The target is the Activator of Hsp90 ATPase homologue 1/2-like C-terminal domain-containing protein from Bacillaceae.

Target sequence: MIARIEKLDQVKTAVYVRRLNHSAAEVWAYLTENEKLKQWFAELEIQSLEPGGTIHFNFGDGNYEQIEILDVETNKRFSFTWPPKNTVRFELKETAGGCELTFREFLYEIDDHTAKDLTGWHVCLDVIEALLDGKSIENRKEYWEKYYPIYHALMGL

Starting minibinder: MSERKRELIERLRALKKHVKNPEAKEMIEEFLKTRAGSGEATPDEILRVIQLAWRLEMFSNFFQ

Predicted starting complex, target first:
């Protein structure tokens, strides 16, 4: 499902909603356990899972940039900074069939790379769902190329 | 040159070495050649280039 753009207090927010056939605890593990997280976002490595904690974005040879964790509530909310000035938030709500994942990026800064960033998150969410279902996405680049024109149009570019 | 400025330049050189995105690599190269090479770059300018190159690199390894 394609993201929706909301405006809250003059801040544009991209909102993704995914209805998953898996418990909030199962989904939470893919967001917060490094061995599972790496399967959908290889560069990210959580150093300490707490508000004010750090995620490393690894570039190689021990070189990284730091992402700050803003909010953590087990099985419910996980939020962190996203360069250069944005933030992202995962929210999980238990449902009868599993859980509803809501992902937001708060777009405090919008530029000509915003549509690429939103497309990247779309594909990340597709990969998370596939992993939970015991499947794989064999060509993530093909998925990215499919969705990028849609997000480019969505940003009004 | 201040210690903060030196540290930021070293972070930028490390980033250049490891980014795979050609646009990000070119952005860093041009900045080092011009603004940083002349000694005129401010710490804030260096940090901005680091963050912009990082933004361009976002998701690049995801699609390999």
């Amino acid at each position: 499902m394609i993201a929706r753009i909301e405006k809250l207090d003059q801040v544009k927010t991209a909102v993704y909603v995914r209805r998953l056939n898996h418990s909030a605890a199962e989904v939470w593990a893919y967001l917060t356990e490094n061995e599972k997280l790496k399967q959908w976002f290889a560069e990210l490595e959580i150093q300490s899972l707490e508000p004010g904690g750090t995620i490393h974005f690894n570039f190689g040879d021990g070189n990284y940039e730091q992402i700050e964790i803003l909010d953590v509530e087990t099985n419910k909310r996980f939020s962190f900074t996203w360069p250069p000035k944005n933030t992202v938030r995962f929210e999980l709500k238990e449902t009868a069939g599993g859980c509803e994942l809501t992902f937001r990026e708060f777009l405090y800064e919008i530029d000509d790379h915003t549509a690429k960033d939103l497309t990247g998150w779309h594909v990340c969410l597709d990969v998370i769902e596939a992993l939970l279902d015991g499947k794989s996405i064999e060509n993530r680049k093909e998925y990215w190329e499919k969705y990028y024109p849609i997000y480019h149009a969505l940003m009004g570019l | 040159m201040s210690e903060r400025k030196r540290e930021l330049i070293e972070r930028l050189r490390a980033l250049k070495k490891h980014v795979k995105n050609p646009e990000a690599k070119e952005m860093i190269e041009e900045f080092l050649k011009t603004r940083a090479g002349s000694g005129e770059a401010t710490p804030d300018e260096i940090l901005r280039v680091i963050q912009l190159a990082w933004r361009l690199e976002m998701f690049s390894n995801f699609f390999q």

Every structure and binding outcome described here comes from computation, and none from experiment.

Step 1 mutates the binder with F59->M/N61->S. In its third helix, F59 sits in a pocket formed by target F41, W82, D117, G120, W121 and C124, while N61 grazes target E43. Is this variant a predicted downgrade from the starting design?

Result: No, an upgrade, and both mutations carry forward. M59 keeps most of the pocket contacts and adds a backbone hydrogen bond to target W144, while S61 has no steady partner. Binder E23 gains a salt bridge to target K116. Flexible methionine may settle more easily among the aromatic rings, though neither mutation is tested alone.

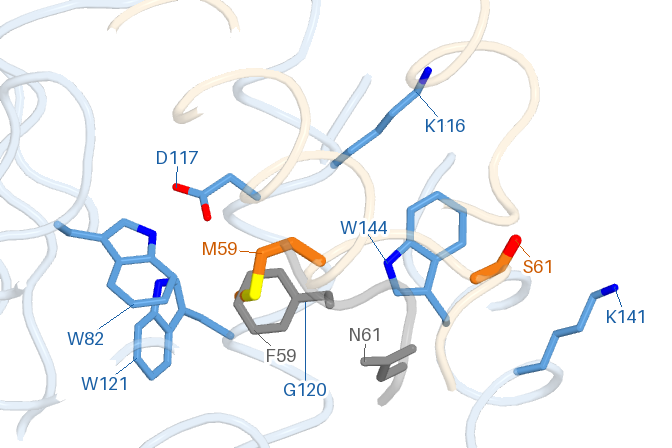
F59->M/N61->S, with old side chains gray, new ones orange, and target residues including W82, W121 and W144 blue. Each close-up shows one of several predicted models, with close polar atoms joined by dashes; the description keeps to bonds found in a majority of the models.

Step 2 tries L56->T/S61->F. Binder L56 rests against target H113, and S61 has no lasting contact. Does the pair improve predicted recognition of the target?

Result: No, recognition worsens sharply. T56 only brushes H113, while F61 reaches target C124. Threonine is shorter and less suited to a helix than leucine, and the added ring may be hard to accommodate.

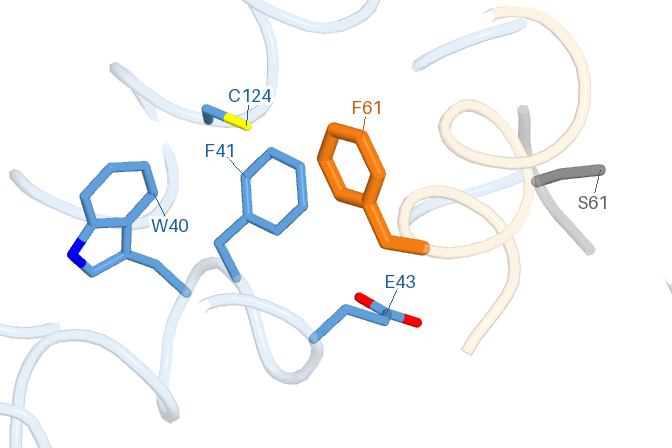
S61->F near target F41, E43 and C124, with the old binder laid onto the new pose.

Step 3 makes R48->K/M59->I. Binder R48 forms a salt bridge with target E109, and M59 occupies the aromatic pocket. Does predicted binding get worse or better?

Result: Worse, most likely. The binder shifts, K48 finds no steady partner, and I59 lies outside the pocket against target H113 and K116. Lysine keeps the charge but may lack the reach to replace arginine.

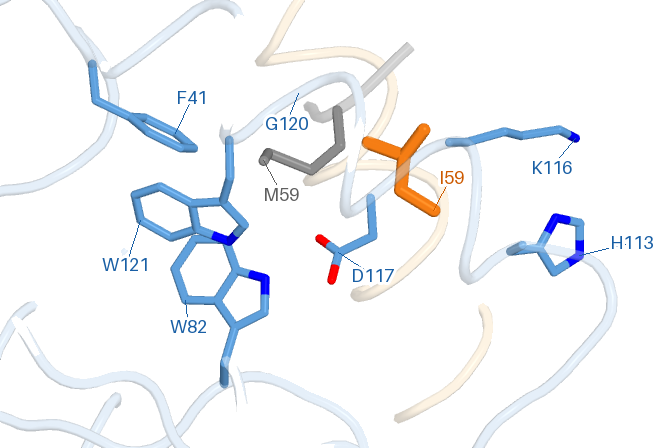
M59->I with target F41, W82, H113 and K116.

Step 4 introduces H18->V/R55->N. Binder H18, in the first helix, hydrogen-bonds to target D61. Binder R55, in the third, touches target W82 and D117, hydrogen-bonds to the P83 backbone and pairs with D111. Should we expect a downgrade from the best design so far?

Result: Yes, a large one. V18 contacts target F59 and D61. N55 hydrogen-bonds to the P83 backbone and D117 but cannot form the salt bridge, so this acidic patch may need a positive charge as well as hydrogen bonds.

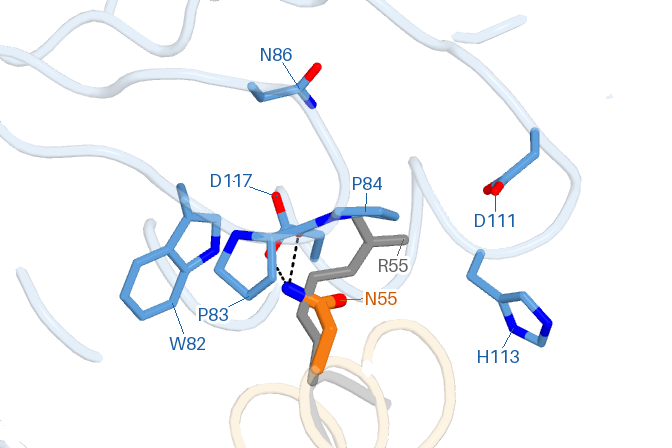
R55->N with target P83, D111 and D117.

Step 5 tests E23->I/F63->Y/Q64->P. Binder E23, in the second helix, pairs with target K116. At the binder's tail, F63 has no steady contact and Q64 skims target R140. Does modelled recognition improve?

Result: No, it becomes far worse, and the binder cannot be placed reliably. The lost charge pair or a proline disturbing the helix end could contribute, but there are no dependable contacts to check.

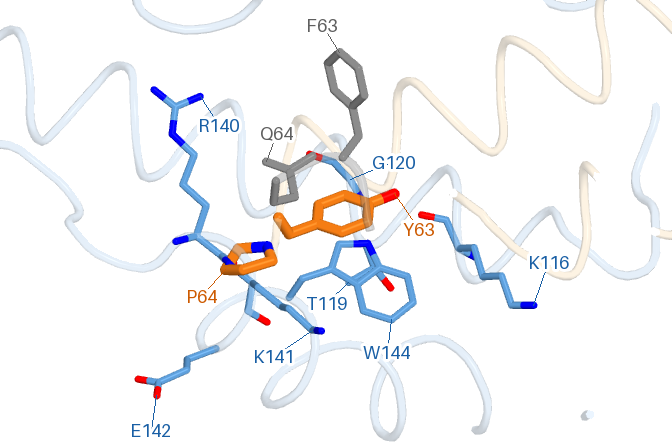
F63->Y/Q64->P near target R140, K141 and W144, with the variant laid onto the earlier pose.

Step 6 applies L47->F/R55->L. Binder L47 lightly touches target E65, while R55 links the target's P83 backbone and D111. Is binding expected to get worse or better?

Result: Much worse, most likely, with no trustworthy bound arrangement. Leucine's side chain offers neither a charge nor a hydrogen bond, a plausible cost here, although the bulkier F47 may share responsibility.

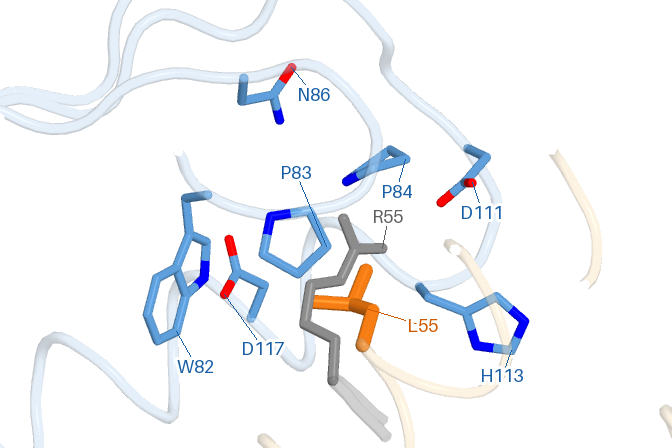
R55->L with target W82, P83 and D111.

Step 7 combines R55->K/M58->P/S60->G. Binder R55 pairs with target D111, M58 lies against target F41, E43 and F57, and binder S60 just reaches target W144. Does this count as a predicted downgrade?

Result: Yes, a severe one, leaving the binder's position uncertain. Proline and glycine both tend to destabilize helices, and here they fall within the main contact helix. The step therefore says little about lysine itself.

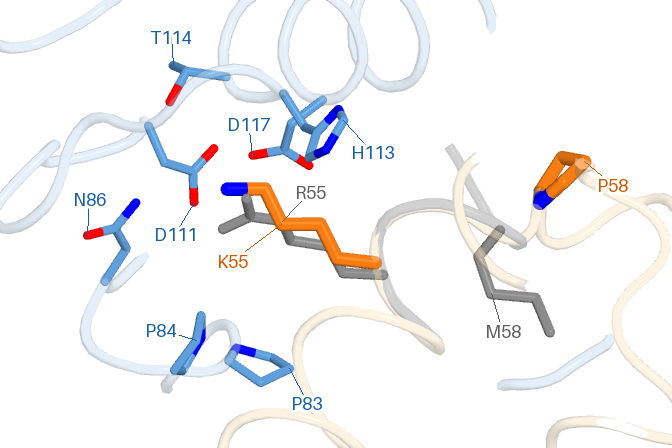
R55->K/M58->P near target P83, D111 and D117, with the variant laid onto the earlier pose.

Step 8 makes W54->M/M58->N/S61->T. Binder W54 contacts target F57, N58 and F59. Binder M58 also meets target F57, while S61 has no regular partner. Do these mutations improve computed recognition?

Result: No, it falls steeply, and no convincing complex emerges. Removing an aromatic ring and making its helical neighbor polar probably leaves the hydrophobic surface around target F57 poorly covered.

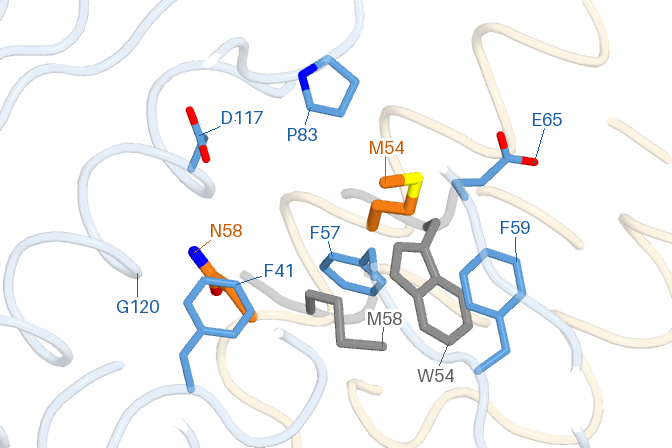
W54->M/M58->N with target F41, F57 and F59.

Step 9 tries R11->K/R48->G/R55->G. These binder arginines form salt bridges with target E65, E109 and D111, respectively. Does predicted binding weaken or strengthen?

Result: It most likely weakens greatly, and the docking is unresolved. The glycines remove two charged side chains and may also loosen the third helix.

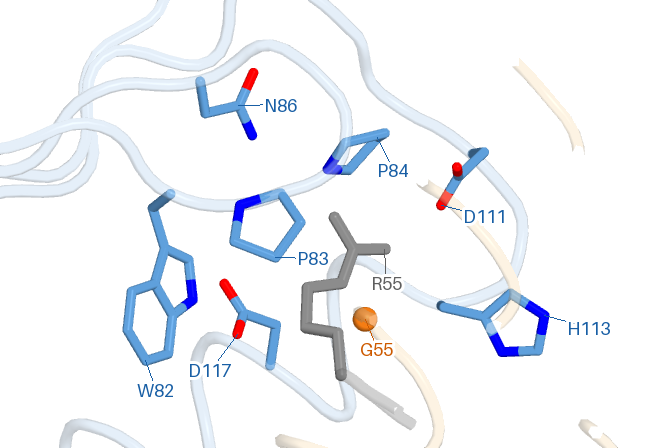
R55->G with target P83, D111 and D117.

Step 10 introduces E23->G/R48->W. Binder E23 pairs with target K116, and binder R48 with target E109. Should the variant be considered a predicted downgrade?

Result: Yes, a major one, without a dependable bound structure. Neither replacement is charged, so the loss of both salt bridges is a reasonable explanation, though their separate importance is unknown.

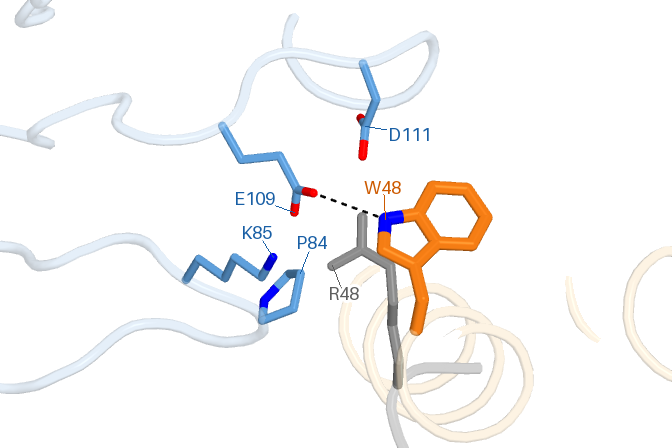
R48->W with target P84, K85 and E109.

Step 11 tests W54->Y/M59->L. Binder W54 lies along target F57, N58 and F59, and binder M59 fills the aromatic pocket. Is the target predicted to be recognized better?

Result: No, far less well. In a shifted pose, Y54 meets target F57, E65 and P83, while L59 sits outside the pocket on target H113 and D117. The salt bridge from binder E23 disappears. Leucine may give up the pocket without offering a polar interaction in return, but the contacts do not explain the size of the drop.

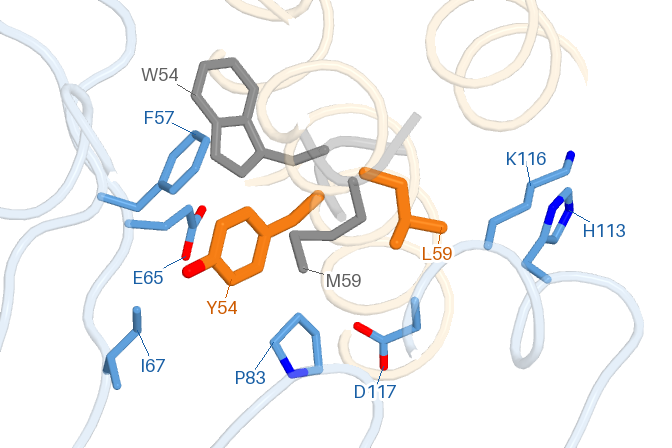
W54->Y/M59->L with target F57, P83, H113 and D117.

Step 12 applies R11->S/R55->H. Binder R11 reaches from the first helix to target E65, and R55 pairs with target D111. Does modelled binding get worse or better?

Result: Far worse, most likely, and no reliable placement is found. Serine is short and neutral, and histidine is mostly uncharged at neutral pH, so both salt bridges are probably lost.

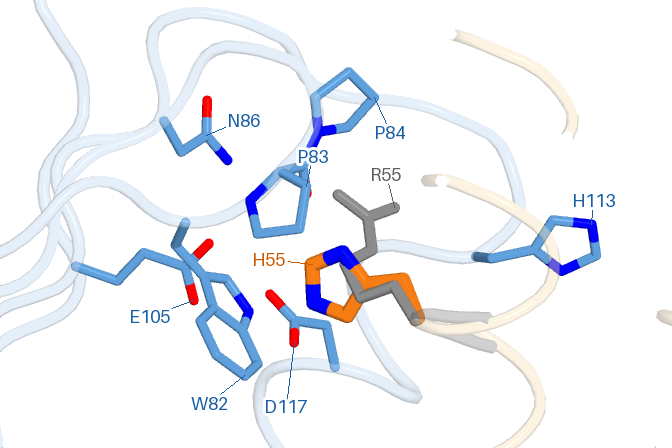
R55->H near target P83, H113 and D117, with the variant laid onto the earlier pose.

Step 13 makes Q51->N/S61->A. Binder Q51 leans on target P83 and P84, while S61 has no consistent contact. Is a downgrade from the best design so far expected?

Result: Yes, a large one. N51 retains only P84, and A61 meets target F41, E43 and F57 as the binder moves. Binder E23 and R48 lose their salt bridges. Even these modest mutations may reseat the helix enough to separate distant charge pairs.

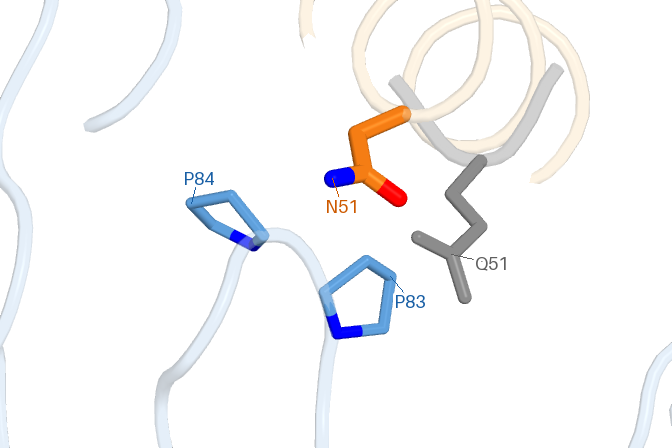
Q51->N with target P83 and P84.

Step 14 combines R11->Y/Q51->R/M59->F. Binder R11 pairs with target E65, Q51 touches target P83 and P84, and binder M59 sits in the pocket. Does predicted recognition improve?

Result: No, it worsens greatly, with no credible docking. Phenylalanine at binder position 59 fits the pocket in the starting design, so suspicion falls more on the lost R11 charge or the longer R51.

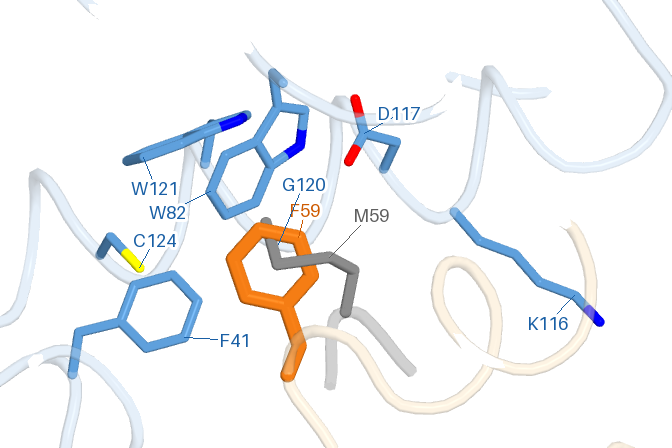
M59->F with target F41, W82 and W121.

Step 15 tries W54->F/M59->T/F63->M. Binder W54 contacts target F57, N58 and F59, while binder M59 holds the pocket and F63 lacks a steady partner. Does predicted binding get worse or better?

Result: Most likely neither, so the step 1 design remains the best so far. The pose shifts, placing F54 against target F57, E65, I67 and P83. T59 leaves the pocket, touches target K116 and hydrogen-bonds to D117. M63 meets target K141 and W144, with a backbone hydrogen bond to K141. These gains may offset the lost pocket contacts.

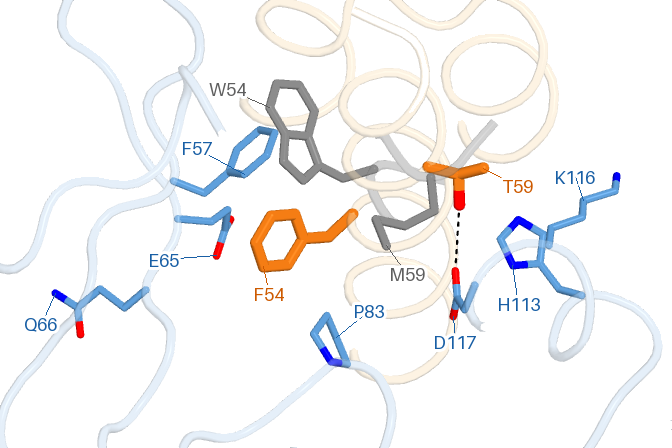
W54->F/M59->T with target F57, P83, K116 and D117.

Step 16 tests W54->F/M59->T/F62->M. Binder W54 again starts beside target F57, with binder M59 in the pocket and F62 making no lasting contact. Is this a predicted downgrade?

Result: No, an upgrade, and all three mutations carry forward. The binder shifts, and F54 and T59 make the same contacts as in step 15. Now M62 enters the pocket, touching target F41, W82, G120, W121 and C124. Refilling it from one helical turn away probably explains the advantage, although the two variants also differ at binder position 63.

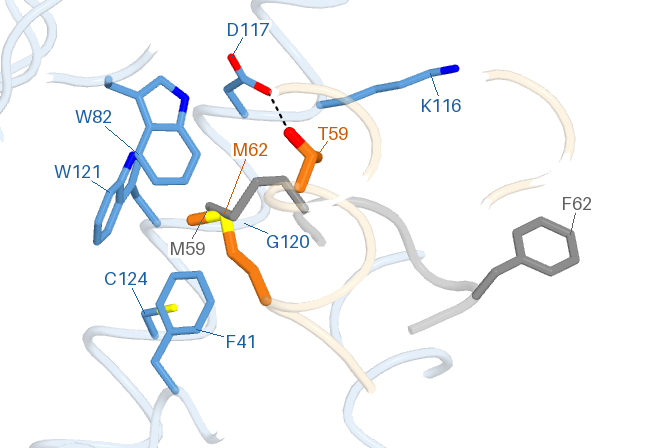
M59->T/F62->M with target F41, W82, D117 and W121.

Step 17 introduces E57->D/M58->F. In the best design so far, binder E57 touches target F57, and binder M58 nestles among target F57, I67, W82 and P83. Does the pair improve modelled recognition?

Result: No, recognition worsens sharply. D57 sits near target E43, another negative charge, while F58 reaches into the pocket that binder M62 uses. Charge repulsion and competition for the pocket are both plausible causes.

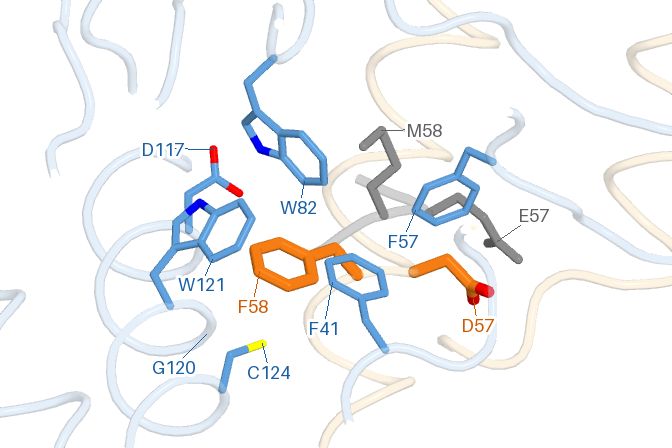
E57->D/M58->F with target F41, F57, W82 and W121.

Step 18 makes F54->M/E57->Y/M62->Y. Binder F54 covers target F57, E65, I67 and P83. Binder E57 also touches target F57, and binder M62 fills the pocket. Is binding expected to get worse or better?

Result: Much worse, most likely. The pose shifts, with M54 keeping similar partners and Y57 meeting target E43, F57 and F59. Y62 lies outside the pocket, hydrogen-bonding to target E43 and the A42 backbone. Those bonds probably fail to repay the lost hydrophobic burial.

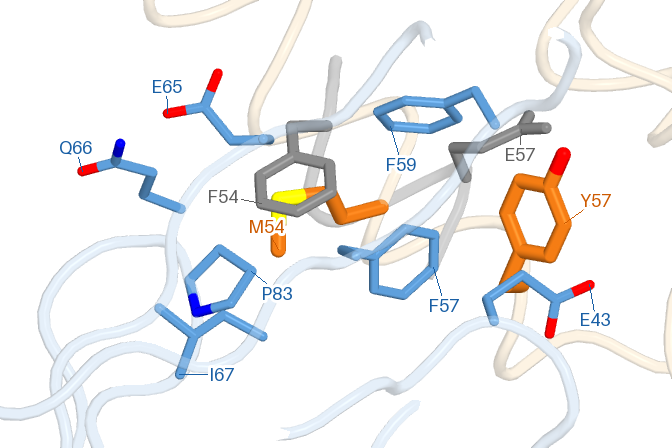
F54->M/E57->Y with target E43, F57, F59 and I67.

The best design overall comes from step 16. It carries W54->F/F59->T/N61->S/F62->M relative to the start, is predicted to bind far better, and has a confidently modelled interface.

Final sequence: MSERKRELIERLRALKKHVKNPEAKEMIEEFLKTRAGSGEATPDEILRVIQLAFRLEMTSSMFQ

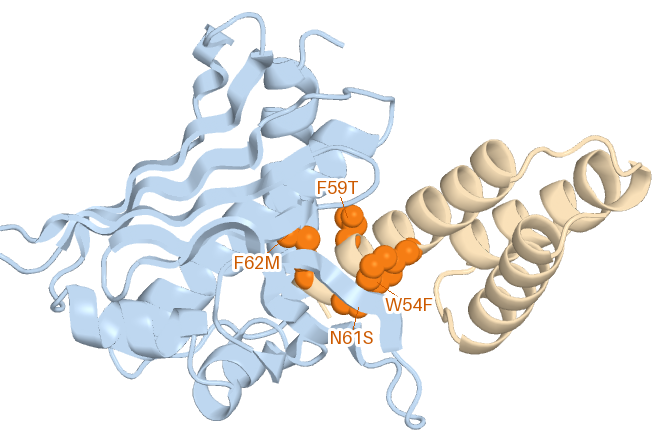
The final complex, with the target pale blue, the binder pale orange and side chains that differ from the start as orange spheres.

The predictions favor a binder whose third helix lays hydrophobic side chains across the target's aromatic surface, though every step changes several residues and individual preferences remain inferences. The pocket around target F41, W82 and W121 takes methionine in both improved designs, first from binder position 59 and then from 62. Beside it, binder F54 and M58 cover target F57, I67 and P83. With M62 in the pocket, small hydroxyl side chains suit binder positions 59 and 61, which hydrogen-bond to target D117 and E43. Binder F63 rests against target R140, K141 and W144.

Around this core, the predictions favor keeping binder R11, R48 and R55 opposite target E65, E109 and D111/D117, respectively, along with binder Q51 against target P84 and binder L56 against target H113. They disfavor combinations that replace those arginines, put proline or glycine in the contact helix, bring aspartate close to target E43, exchange binder M58 for a polar or aromatic residue, or place tyrosine at binder position 62.